An arginine, the second of an adjacent pair on one helix, stood out at this site on phosphopantetheine adenylyltransferase from Micromonospora: in the starting model, the light chain of an antibody Fv laid its tyrosines against it. All structures and binding outcomes here were predicted by computer, not measured.

Target: MVPVHGSLAVYPGTFDPFTPGHRDLVARARVMFDQIIVLLAVNADKRPTAEATARAVHVRDAMPAAWGNVEVDTWTGLTTAYCLRRGATVIVRGLRTAADLRHEYQLAAMNEQLGIQTVWLPSRPQLAATSSTVARAYRSAQSAR

Starting Fv: VH: QVQLQESGPGLVKPSETLSLTCTVSGFSVSRVAVHWVRQAPGKGLEWLGVILSNGITHYNTPFTSRLTISVDTSKNQFSLKLSSVTAADTAVYYCARRKSTYFDHWGQGTLVTVSS VL: EIVLTQSPDFQSVTPKEKVTITCRASQSVSRYLHWYQQKPDQSPKLLIKHATRLESGIPSRFSGSGSGTDFTLTINSLEAEDAATYYCQQGYDVNATFGQGTKLEIK

Binder residues carry H: or L: for the heavy or light chain, and target residues have no prefix. Numbering runs sequentially along each chain.

Initially, L:Y32 and L:Y92 rested on that arginine, R86, while L:D93 paired with R85. CDR-H2 covered G87, T89 and G115, and CDR-H3 reached D34 and Q35.

In trial 1, with H:H58Y, H:S100G and L:N95H, the binder was predicted to bind less avidly. Glycine removed the CDR-H3 hydroxyl that had bonded to Q35, whereas H:H58 had only grazed L84 and L:N95 had no regular partner. The variant could not be placed reliably, leaving the cause open, and the starting design remained the template.

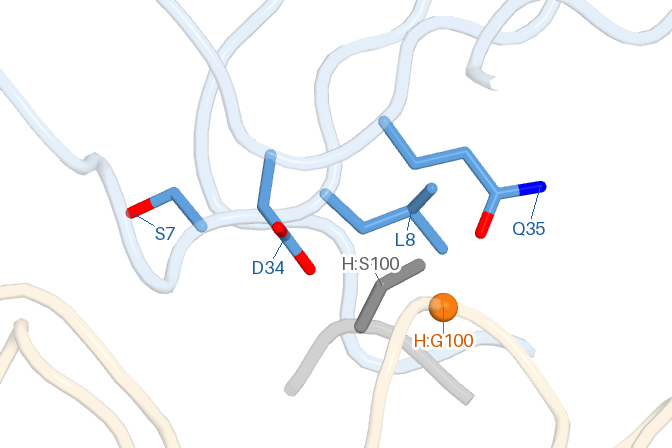
H:S100G near S7, D34 and Q35, with the old side chain gray, the new residue orange and the target's residues blue. Each close-up shows one of several predicted models, with close polar atoms joined by dashes; only those that persist from model to model count as bonds in the text.

Trial 2 made L:Y32K in CDR-L1, and modelled binding held steady. The tyrosine had lain against E71 and R86; lysine left R86 and formed a salt bridge with E71. Elsewhere, L:Y92 settled onto D73 while H:K99 came off D34. Gains and losses plausibly cancelled, and the tyrosine stayed.

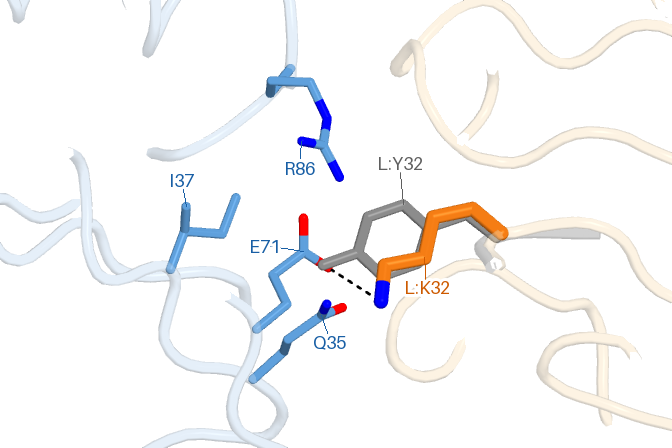
L:Y32K with Q35, I37, E71 and R86.

Trial 3 combined H:S53N, H:S100G and L:S30N, which seemed to help predicted binding. In CDR-H2, the longer asparagine turned a glancing contact with T89 into a hydrogen bond. H:G100 gave up the bond to Q35, the faint contact at L:30 moved from E71 to V72 and D73, and L:Y92 gained packing against R85. No single substitution could be credited, and all three entered the template.

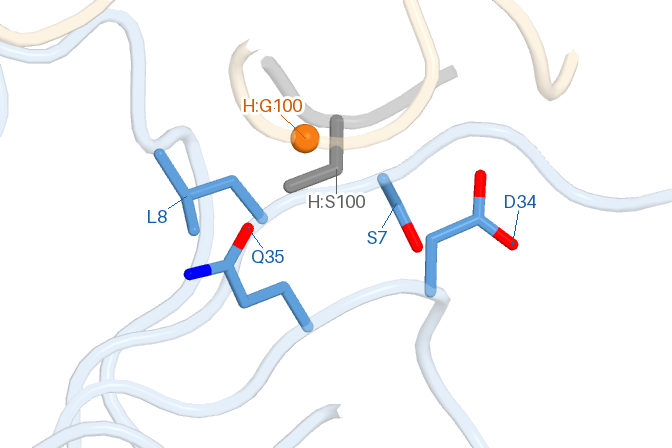
H:S100G beside S7, L8, D34 and Q35.

For trial 4, with H:R31N, H:H58K and L:R53Q, the computed verdict was little change. Position H:31 in CDR-H1 traded a main-chain hydrogen bond with G6 for loose contacts along the target's N-terminus. Lysine skimmed L84 as histidine had, and glutamine preserved the CDR-L2 bond to the G68 backbone, which evidently needed no positive charge. None was kept.

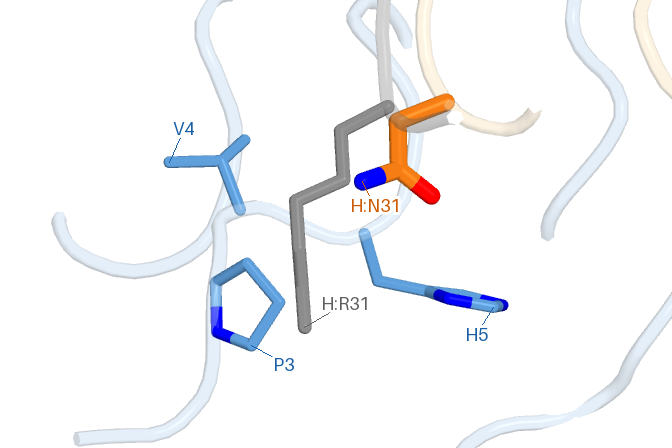
H:R31N alongside P3, V4 and H5.

The L:R53Y variant of trial 5 roughly kept its predicted affinity. Arginine had leaned on G68 and bonded to its backbone; tyrosine still covered G68 but bonded to the backbone of A65. One backbone partner apparently served as well as the other, and the template was unchanged.

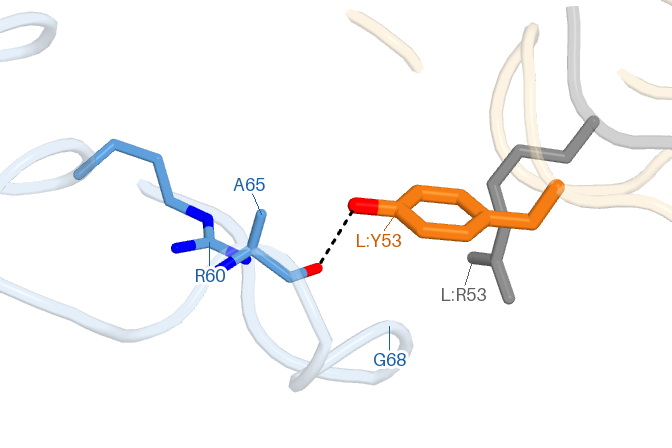
L:R53Y with R60, A65 and G68.

With H:F27L, H:N54S and L:R53Y in trial 6, the binder was expected to hold the target less tightly. Serine stayed against T89 and G115 but lost the asparagine's hydrogen bond to the G115 backbone, perhaps for lack of reach. This time L:Y53 found no lasting contact to replace the arginine's hold on G68, and H:L27 merely brushed V2 where phenylalanine had had no partner. Either lost bond could have mattered, and the set was dropped.

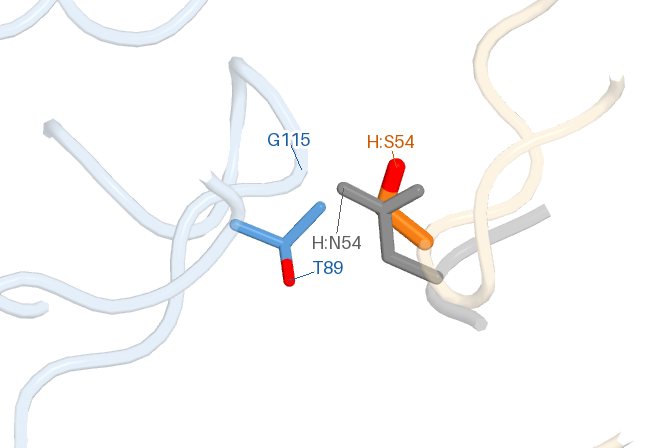
H:N54S next to T89 and G115.

Trial 7 brought H:R31S, H:N53S and H:G100A, and computed binding stayed level with the template. The serines lost the hydrogen bonds to G6 and T89, while alanine nestled against L8 and Q35, where glycine had made little contact. The added methyl may have compensated, or those bonds may have been worth little. Nothing was carried forward.

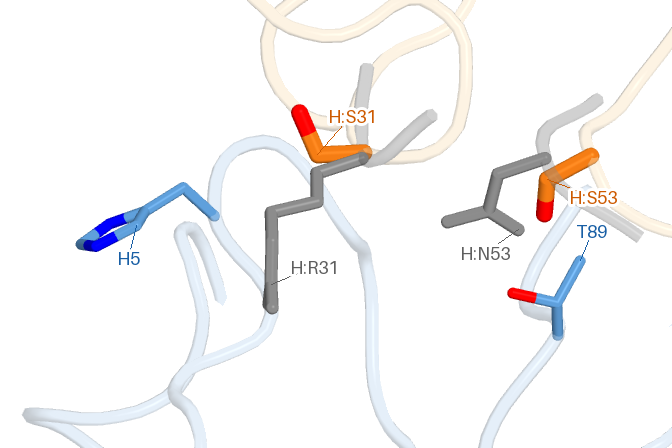
H:R31S and H:N53S with H5 and T89.

Trial 8 joined H:K99H, L:Y32Q and L:G91Y, which appeared to hurt predicted binding badly. H:K99 had rested on D34, L:Y32 on E71 and R86, and L:G91 just within reach of R86. The variant had no dependable binding geometry and was discarded. A ring replacing glycine so near R86 might have crowded the site, though that was not tested alone.

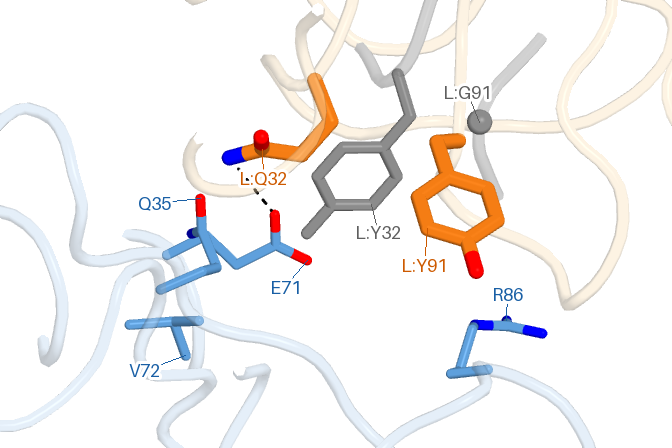
L:Y32Q and L:G91Y amid Q35, E71, V72 and R86.

The L:Y32S variant of trial 9 gained greatly in predicted affinity. Serine scarcely reached E71 and R86, against which the ring had packed, so the new contacts lay elsewhere: H:K99 formed a salt bridge with D34, the H:G100 backbone bonded to S7, and H:R31 closed onto V4. My inference is that a small side chain let the whole Fv seat better, as the long lysine of trial 2 had not. This became the template.

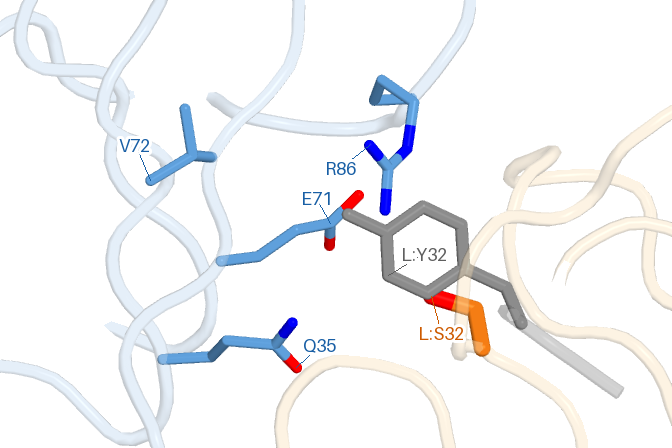
L:Y32S with Q35, E71, V72 and R86.

Trial 10 tested H:H58Y alone, and the computed effect was negligible. Histidine by now lay against L84; tyrosine did likewise and added a hydrogen bond to its backbone. Such a bond may only repay the cost of displacing water, and the histidine was retained.

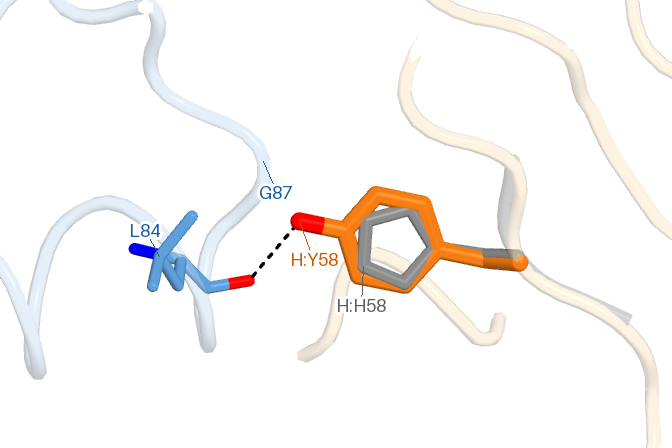
H:H58Y beside L84 and G87.

With H:I56L in trial 11, the binder was predicted to bind much as before. Both isomers only skirted L84 and L114 from CDR-H2, so reshaping this hydrophobic side chain probably buried little extra surface. H:R31 lost its packing on V4 without evident cost, and the template stood.

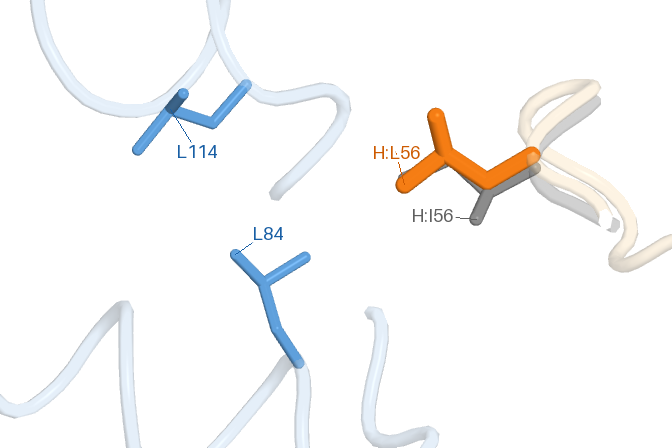
H:I56L near L84 and L114.

Trial 12 introduced H:G100Y, L:S32I and L:Y92N, and modelled binding deteriorated sharply. L:Y92 had bonded to D73 and spread across D73, R85 and R86, a span asparagine could hardly cover. Bulk also arrived at H:G100, whose backbone had bonded to S7, and at L:S32, near E71 and R86. Any of these might have done the damage; no trustworthy complex emerged, and all were set aside.

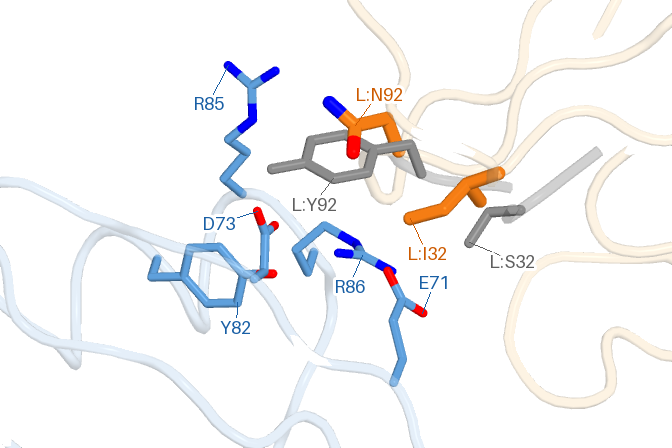
L:Y92N and L:S32I with E71, D73, Y82, R85 and R86.

In trial 13, L:N95H seemed not to matter for predicted binding. Neither residue at this CDR-L3 position engaged the target consistently, which probably explained the indifference. The asparagine stayed.

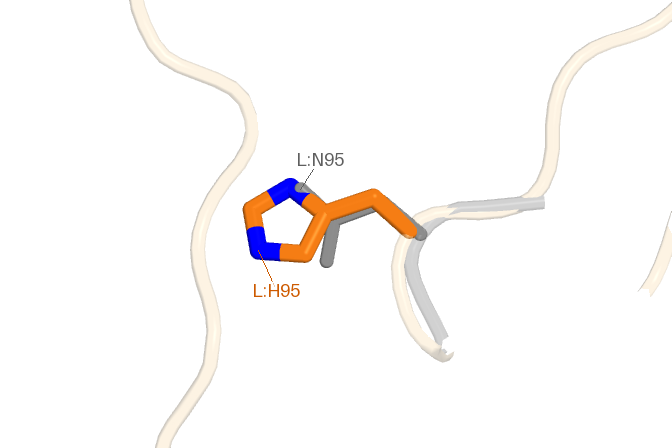
L:N95H, with no target residue near enough to draw.

For H:I56L, L:S32R and L:D93Q in trial 14, the computed verdict was strongly detrimental. The model offered no reliable arrangement to inspect, but H:I56L alone had been harmless, so suspicion fell on the light chain. Glutamine removed the charge that had paired with R85, and arginine put bulk and positive charge near R86, where serine had hardly made contact. The template was left as it was.

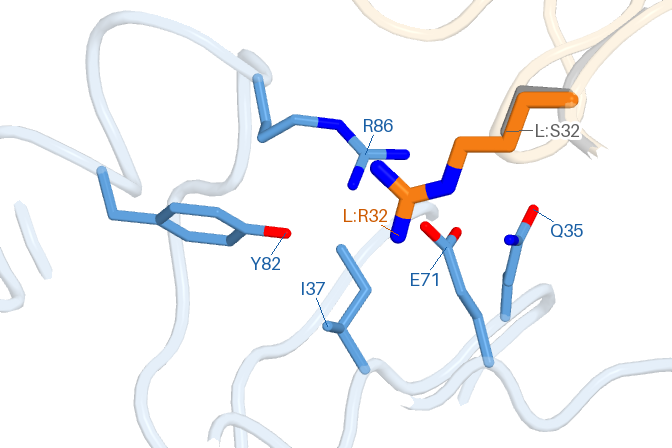
L:S32R laid onto the earlier design's pose, with Q35, E71, Y82 and R86.

The trial 15 variant, carrying H:R98Y, H:G100D and L:N30K, lost a great deal of predicted affinity. H:Y98 grazed S7 just as arginine had. Aspartate forfeited the glycine's backbone bond to S7 and pressed against Q35 and D34, where like charges may have repelled. Lysine exchanged the asparagine's hydrogen bonds to E71 and D73 for packing on E71 and a salt bridge with D73, and H:R31 slipped off V4. The new ion pair did not rescue the combination, which was rejected.

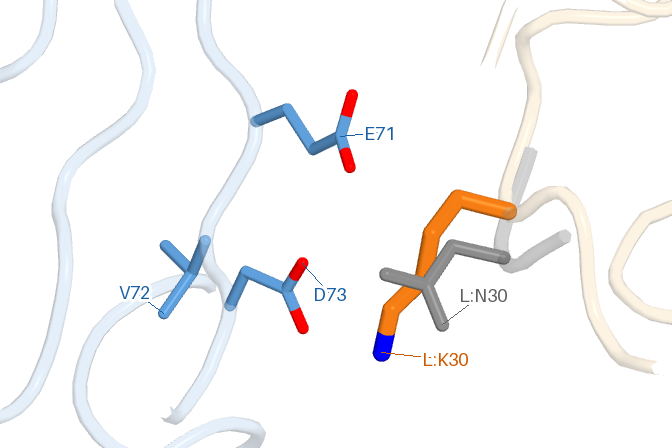
L:N30K facing E71, V72 and D73.

With H:R31Q in trial 16, the binder was expected to bind about as well as the template. Arginine had lain along V4 and H5, bonding to the V4 backbone; glutamine kept H5 and made a main-chain hydrogen bond with S7. This terminal loop seemed able to accommodate different polar residues, and the substitution was not adopted.

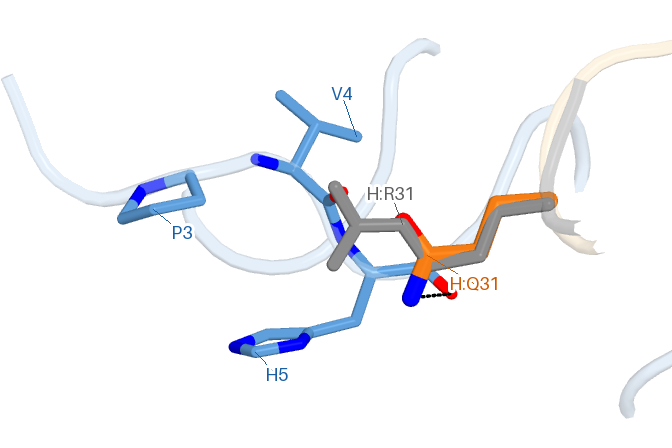
H:R31Q alongside P3, V4 and H5.

The best design overall was therefore that of trial 9, carrying H:S53N, H:S100G, L:S30N and L:Y32S. It was predicted to bind far better than the start, with a confidently modelled interface.

Final Fv: VH: QVQLQESGPGLVKPSETLSLTCTVSGFSVSRVAVHWVRQAPGKGLEWLGVILNNGITHYNTPFTSRLTISVDTSKNQFSLKLSSVTAADTAVYYCARRKGTYFDHWGQGTLVTVSS VL: EIVLTQSPDFQSVTPKEKVTITCRASQSVNRSLHWYQQKPDQSPKLLIKHATRLESGIPSRFSGSGSGTDFTLTINSLEAEDAATYYCQQGYDVNATFGQGTKLEIK

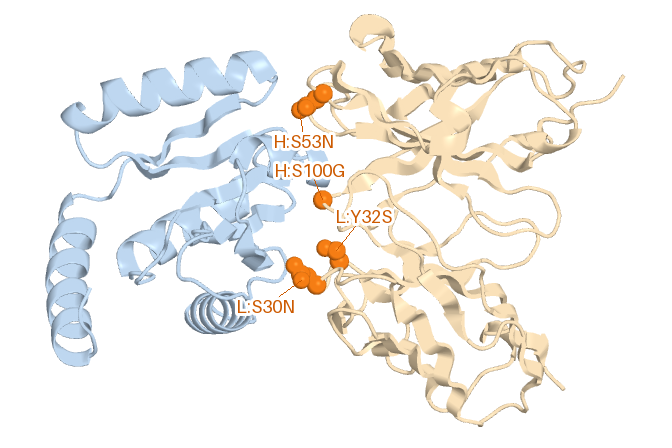
The whole final complex, with the target pale blue, the binder pale orange and side chains that differ from the start as orange spheres.

The predictions favored a binder that held the R85 and R86 helix with CDR-L3: an aromatic hydrogen-bond donor at L:92 reaching D73, an acid at L:93 opposite R85, and the L:V94 backbone bonded to that of R85. Around this core, the best model placed asparagines at L:30 for E71 and D73, at H:53 for T89 and at H:54 for the G115 backbone. Hydrophobic H:L52 covered G87 and T89, and basic H:K99 met D34. Those preferences rested on contacts and combined substitutions; the only gain traced to a single change came from a small serine at L:32.

Position H:100 appeared best kept small, as glycine or alanine, while H:31, H:56, H:58, L:53 and L:95 each tolerated a single substitution without predicted benefit. The computed results argued against a large residue at L:32 and, less certainly, against bulk at L:91, a ring or an acid at H:100, and giving up the tyrosine and aspartate that faced the target's arginine pair.